# A minibinder against a Rhizopogon lectin domain

How does a small helical protein hold on to a surface made mostly of loops? This site, on a ricin B lectin domain-containing protein from Rhizopogon, mixes nonpolar side chains with charges and exposed backbone groups. A binder has to cover the greasy parts without burying polar atoms that have no partner.

The target sequence is MSEFPEEKAYYIQNSKETSRIASVYVSKGKPFYAQPKSDNFFQKFNLKYIDKSKGLCIITESITQDSAGLPFVQANAPVLGMQIPQEWTFKQTAIGHYSIGMFSNKIEYVWDLSRQSEDDHKIVIKPNTHQELQSWTFVESNL

The starting binder, 64 residues long, is LNTEGMPYNLSKLTVEQMKILVDERTDAIDEYIKENPDVSEETKEQADATINNILVLIEEIEKQ

Modelled complex:
């Protein structure tokens, strides 16, 4: 219970690059990016638990109603804004910090802040290697 | 049904939701391949297989 965030609206902040907040585009089918906090971005995500005791959750942006999803399960697949919600599992990586992921074929894939260049802040999935770029905080949107 | 690599619980979706899922996944896969020209043939085949698994299920349900 106390290990997982309540069902509220949050900014999803990267644990290592703390100025980077998960963001969606207006149209569905586009990657999530980690952007600076801004009123110009859609950055407020509602959590809805399927099973809170297991951290199993649906993640949906409050305004656009884009749900976090995947085109397929493979390393470097982008987290996309989709109409059909996908189930994600939260795991605590430290007090107040979480991985967001799922299992496929015994491999855990987690949200990872992709850094191909200074301008490429796409959120992708990768095998869990317990890196701080694979860890996130849920910051209440009324901070 | 091969559900490995399937990030969605198909048993909880209606046929209409499955059709939406097929459309949006197809578009997402096409965009990914366009942006990643070095993607392997195996990856393309796995992506196609996830779509075909959903289509087979839709077809099976609609035949009943």
């Amino acid at each position: 219970m106390s290990e997982f965030p309540e069902e509220k609206a949050y900014y999803i902040q990267n644990s290592k690059e703390t100025s980077r907040i998960a963001s969606v585009y207006v149209s569905k089918g586009k990657p999530f990016y980690a952007q600076p906090k801004s009123d110009n971005f859609f950055q407020k995500f509602n959590l809805k638990y399927i099973d809170k005791s297991k951290g199993l959750c649906i993640i949906t942006e409050s305004i656009t109603q884009d749900s976090a999803g995947l085109p397929f399960v493979q390393a470097n697949a982008p987290v996309l804004g989709m109409q059909i919600p996908q189930e994600w599992t939260f795991k605590q990586t430290a007090i107040g910090h979480y991985s967001i992921g799922m299992f496929s074929n015994k491999i855990e894939y987690v949200w990872d802040l992709s850094r191909q260049s200074e301008d490429d802040h796409k959120i992708v999935i990768k095998p869990n290697t317990h890196q701080e770029l694979q860890s996130w905080t849920f910051v209440e949107s009324n901070l | 049904l091969n559900t490995e690599g399937m990030p969605y619980n198909l048993s909880k979706l209606t046929v209409e939701q499955m059709k939406i899922l097929v459309d949006e996944r197809t578009d997402a896969i096409d965009e990914y391949i366009k942006e990643n020209p070095d993607v392997s043939e195996e990856t393309k085949e796995q992506a196609d297989a996830t779509i075909n698994n959903i289509l087979v299920l839709i077809e099976e349900i609609e035949k009943q």

All structures and outcomes here are computed predictions, untested by experiment. Each mutant is made from, and compared with, the best design so far, called the current lead.

## The helices and the target's Pro71–Gln74 loop

What does Q46I, in the binder's second helix, do to affinity? It raises predicted affinity, and the mutant becomes the current lead. Gln46 makes no consistent contact, whereas Ile46 rests against the target's Gln74, perhaps adding buried surface. The binder's Glu31 also gains a salt bridge to target Lys30, though its Ala28 and Ile29 lose some packing.

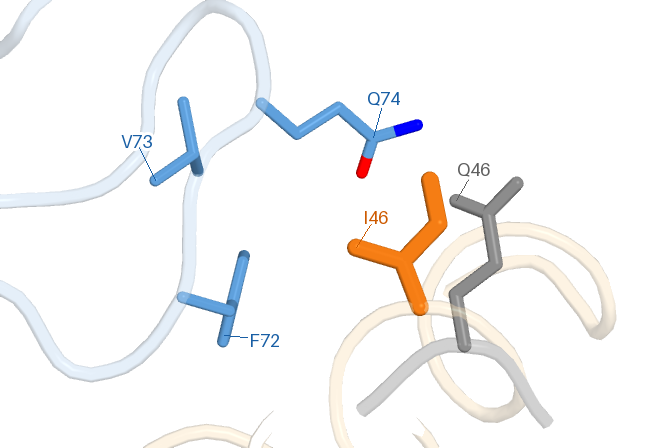
Q46I beside target Phe72, Val73 and Gln74, with the old side chain gray, the new one orange and target residues blue. In every panel, a dashed line is a polar contact in that particular model; some don't hold up in repeat predictions, and the text doesn't count them.

Does R25Y, in the first helix, weaken or strengthen binding? The prediction is that it weakens it. Arg25 hydrogen-bonds to the backbone of target Leu70. Tyr25 also makes such a bond and adds packing against target Leu70, Pro71 and Met82, while binder Pro7 loses a backbone hydrogen bond to target Glu87. These contacts do not clearly explain the decline.

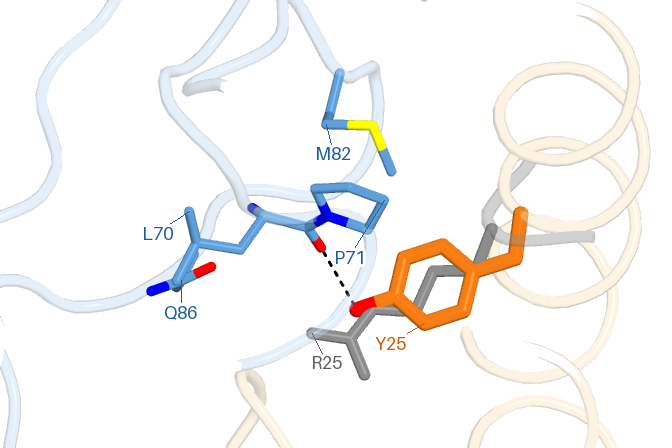
R25Y with target Leu70, Pro71, Met82 and Gln86.

Do E4F, A28E and E31K together improve recognition of the target? No, predicted recognition is far worse, with no reliable bound arrangement. In the lead, loop residue Glu4 lies against target Asn105. On the first helix, Ala28 grazes target Pro71 and Leu80, and Glu31 pairs with target Lys30. A lysine facing Lys30 could be repelled, as a glutamate could be unwelcome by nonpolar Leu80, but no substitution can be singled out.

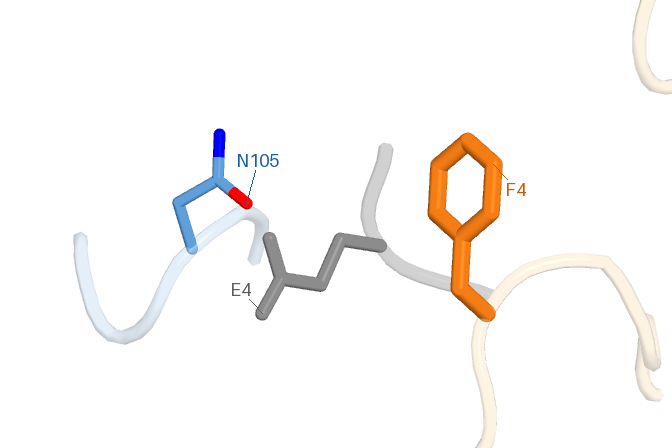
E4F near target Asn105, with the mutant laid onto the lead's pose.

What happens to affinity with A47K, in the second helix? It is predicted to fall. Ala47 sits against target Phe72, while Lys47 finds no lasting partner. A long, charged side chain seems a poor match for this close approach to an aromatic ring.

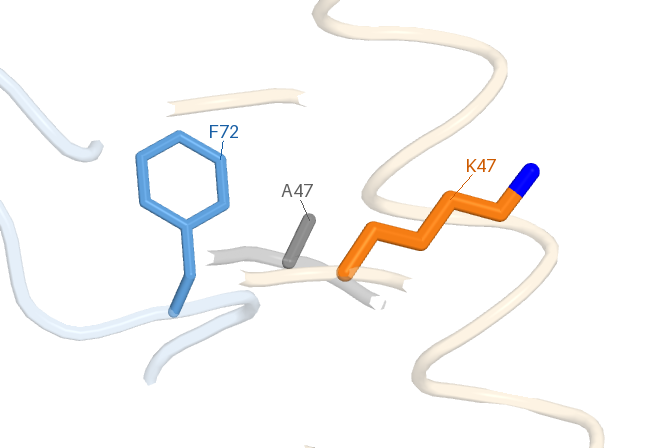
A47K beside target Phe72.

Does A47V strengthen or weaken binding? It weakens modelled binding. Valine still touches target Phe72, but neighboring Ile46 leaves target Gln74, and binder Gly5 and Pro7 lose backbone hydrogen bonds. With both replacements faring worse, the likely requirement is small size, and alanine also suits a helix better than branched valine does.

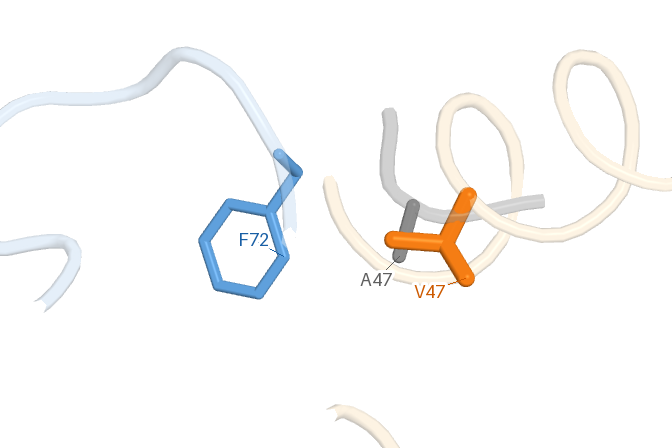
A47V beside target Phe72.

## The first helix and its approach loop

Does combining L13V, E35L and E42D improve recognition? No, computed recognition drops sharply, and the binder has no dependable placement. In the lead, Leu13, in the loop before the first helix, packs against target Ile84. Glu35 in the first helix and Glu42 in the second only brush target Lys30 and Gln74, respectively. Leu13 has the firmest contact to lose, but this mutant cannot apportion blame.

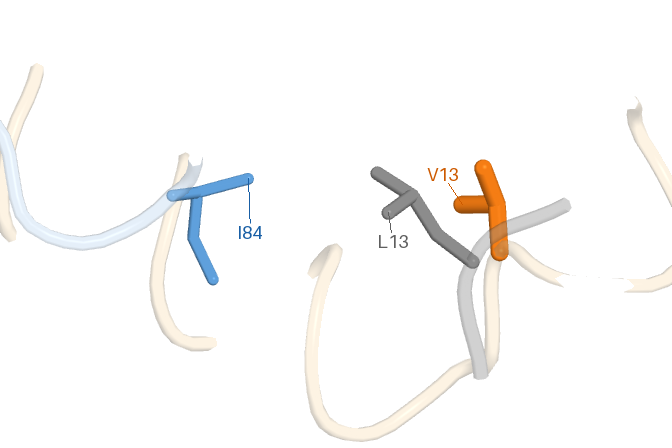
L13V near target Ile84, with the mutant laid onto the lead's pose.

What does E24S, in the first helix, do to affinity? It greatly reduces predicted affinity, leaving no convincing complex. Glu24 lies along target Met82 and Gln83 and hydrogen-bonds to the backbone of Gln83 and Ile84. A carboxylate is a good partner for exposed backbone NH groups, and serine is probably too short to reach them.

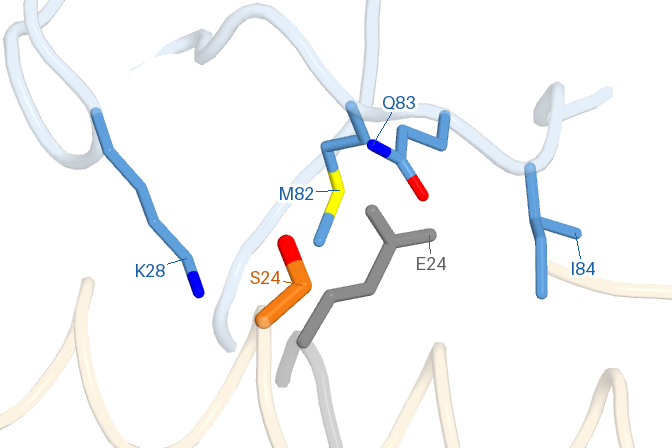
E24S with target Lys28, Met82, Gln83 and Ile84.

Does Y32H, further along that helix, weaken or strengthen binding? Weaker binding is expected. Tyr32 spans target Phe72 and Pro78, while His32 keeps only Phe72. The smaller, more polar ring apparently covers this nonpolar patch less well.

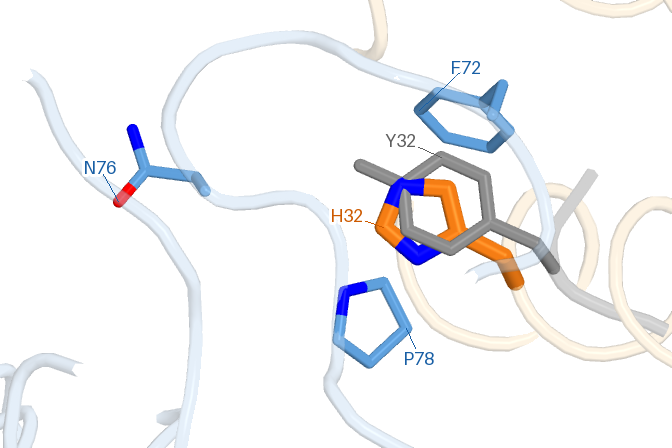
Y32H with target Phe72, Asn76 and Pro78.

Does R25F improve recognition? Yes, predicted recognition improves, and this mutant becomes the current lead, keeping Ile46. Phe25 gives up arginine's hydrogen bond to target Leu70 and settles against target Pro71 and Met82, while binder Lys12 gains a salt bridge to target Glu87. Tyrosine differs only by a hydroxyl yet fared worse, which suggests that the spot favors a wholly nonpolar side chain.

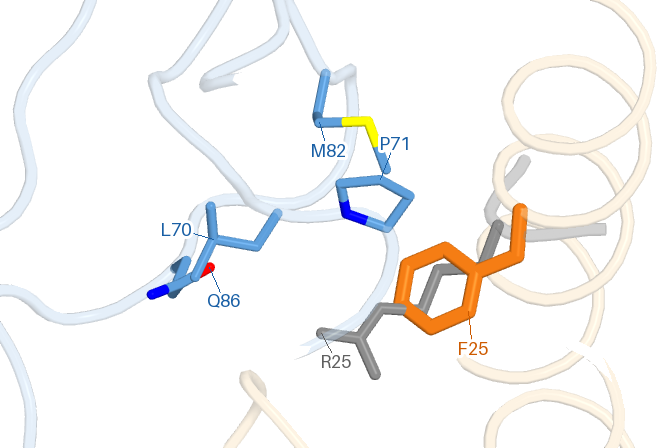
R25F with target Leu70, Pro71, Met82 and Gln86.

How does Q17E, in the first helix, affect affinity? It leaves computed affinity about the same, so the lead keeps Gln17. Both side chains pack against target Ile84. They are nearly the same shape, and the charge seems to matter little here.

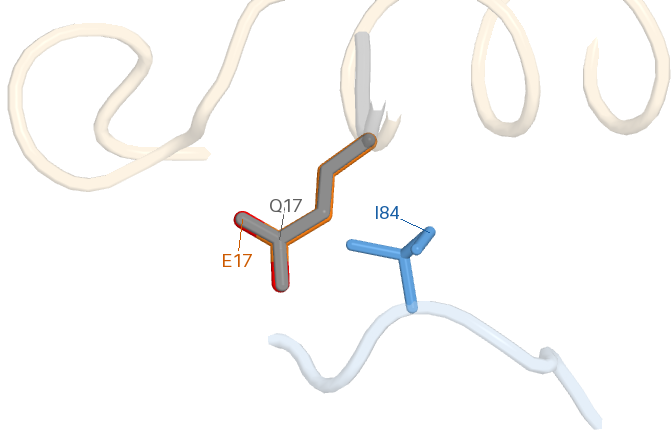
Q17E beside target Ile84.

## The surfaces facing target Phe72 and Ile84

Do E4K, A49S and T50F together weaken or strengthen binding? They weaken it in the model. Lys4 retains only a trace of Glu4's contact with target Asn105. In the second helix, position 49 has no regular target contact as either alanine or serine. Thr50 skims target Pro71 and Phe72, whereas Phe50 packs against Phe72 and Val73, and binder Thr43 loses its packing on target Gln74. Which substitution costs most is unclear.

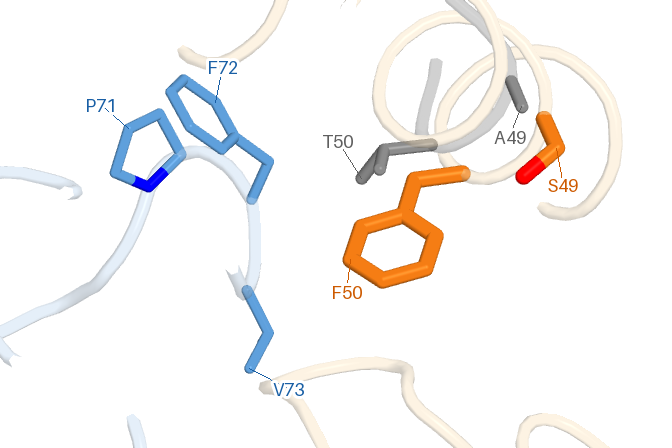
T50F and A49S with target Pro71, Phe72 and Val73.

Does T50F alone improve recognition? No, predicted recognition is much worse, and no trustworthy binding mode emerges. Replacing lightly touching threonine with a large ring may crowd the target's Pro71 and Phe72. The contacts do not explain why the same ring does less harm alongside E4K and A49S.

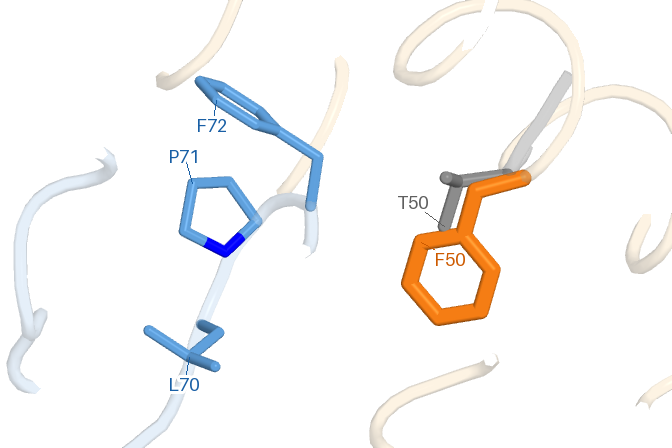
T50F with target Leu70, Pro71 and Phe72.

What does L13V alone do to affinity? It lowers expected affinity steeply, and the bound position becomes uncertain. Valine is shorter than leucine and may fail to reach target Ile84 or to support the binder's loop. This substitution could account for the earlier triple mutant that contained it, although the lead has changed since.

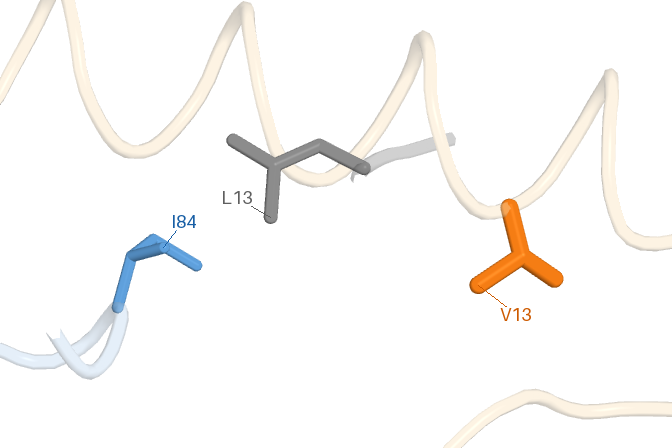
L13V beside target Ile84, with the mutant laid onto the lead's pose.

Do Y8W, Q17N and E24D together strengthen or weaken binding? They greatly weaken predicted binding, with no well-defined complex. In the lead, loop residue Tyr8 covers target Ile84, Pro85 and Gln86 and hydrogen-bonds to the Ile84 backbone. Gln17 touches that same isoleucine, and Glu24 bonds to its backbone and that of Gln83. Aspartate may fall short, as serine seems to, but the bulkier Trp8 or shorter Asn17 could also be responsible.

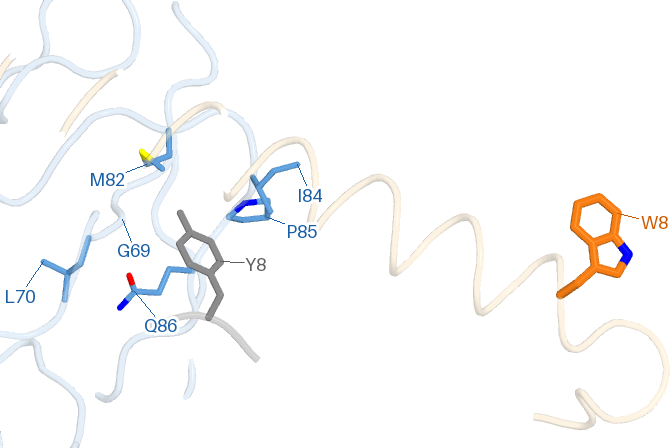
Y8W, laid onto the lead's pose, with target Leu70, Met82, Ile84, Pro85 and Gln86.

## The central face and the loop by target Glu87

Do F25L, I29S and I46Q together improve recognition? Yes, predicted recognition improves greatly, and all three pass into the current lead. Leu25 keeps phenylalanine's contact with target Pro71 but not Met82. Ser29, in the first helix, gives up isoleucine's packing on target Phe72. The restored Gln46 only skirts target Phe72, Val73 and Gln74, where Ile46 packed on Gln74.

Meanwhile, binder Tyr8 moves its hydrogen bond from the target's Ile84 backbone to that of Leu70, and also packs against Leu70. Less bulk on the first helix may let the binder seat better, but none of these substitutions is tested alone.

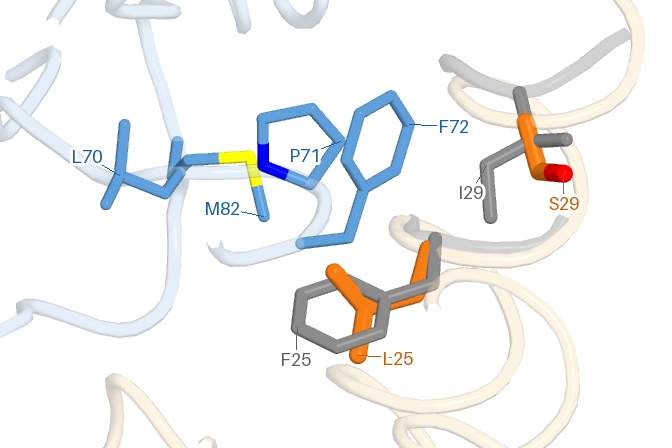
F25L and I29S with target Leu70, Pro71, Phe72 and Met82.

What does N9S, in the binder's loop, do to affinity? It cuts modelled affinity sharply. Asn9 lies against target Glu87 and hydrogen-bonds to it, while Ser9 hardly reaches it. The longer amide side chain probably helps fasten this loop to the target.

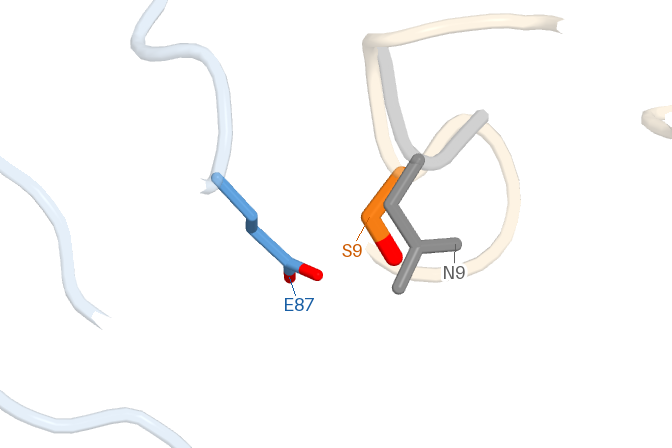
N9S beside target Glu87.

Does L25Y weaken or strengthen binding? It is predicted to weaken it severely, with no credible docked arrangement. Leu25 rests on target Pro71, and tyrosine brings both more bulk and a polar tip. Since phenylalanine was accommodated in an earlier lead and tyrosine fares poorly both times, the hydroxyl is a plausible cause.

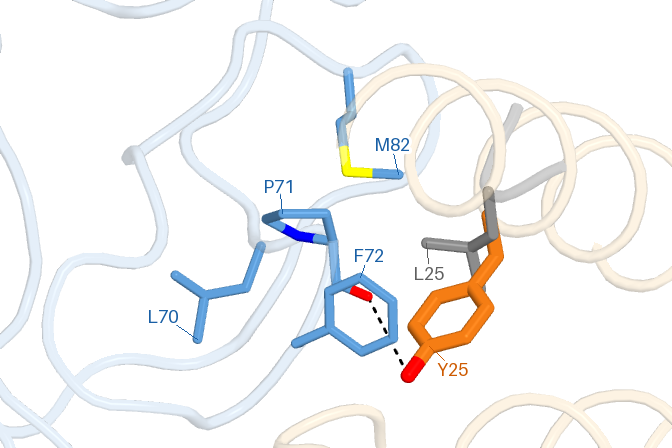
L25Y with target Leu70, Pro71, Phe72 and Met82.

Does L21I, in the first helix, improve recognition? No, computed recognition is far poorer. Both isomers pack against target Ile84, but in the mutant, binder Tyr8 loses its packing on target Leu70 and Asn9 parts from target Glu87. Branching closer to the backbone may shift the fit enough to disturb the binder's loop.

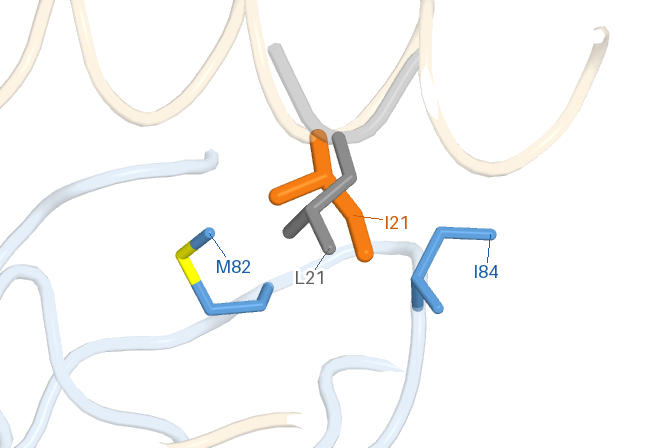
L21I with target Met82 and Ile84.

## What the target wants

The best design overall comes from the F25L, I29S and I46Q mutant and differs from the start only by R25L and I29S. Its modelled interface is confident, and its predicted binding is far better than the start's.

Its sequence is LNTEGMPYNLSKLTVEQMKILVDELTDASDEYIKENPDVSEETKEQADATINNILVLIEEIEKQ

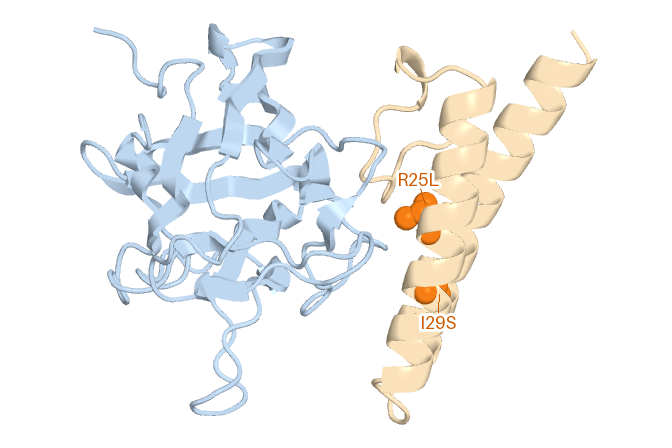
The final complex, with the target pale blue, the binder pale orange and side chains that differ from the start as orange spheres.

The predictions favor a close-fitting collar around target Ile84, made of binder Tyr8, Leu13, Gln17, Ile20 and Leu21. Positions 13 and 21 prefer leucine to the branched alternatives tried, while 17 accepts glutamate. They also favor polar side chains with enough reach: Glu24 for the backbone of target Gln83 and Ile84, and Asn9 for target Glu87. Binder Lys12 and Glu31 add salt bridges to target Glu87 and Lys30, respectively.

Facing target Pro71 and Phe72, the models favor a nonpolar residue at binder position 25, a broad tyrosine ring at 32 and a small alanine at 47. Leu25 with Ser29 and Gln46 is the best combination seen. They disfavor tyrosine at 25, extra bulk at 47 or 50, and shorter side chains at 9, 13 and 24. Added contact at one position does not reliably improve the predicted fit of the whole binder.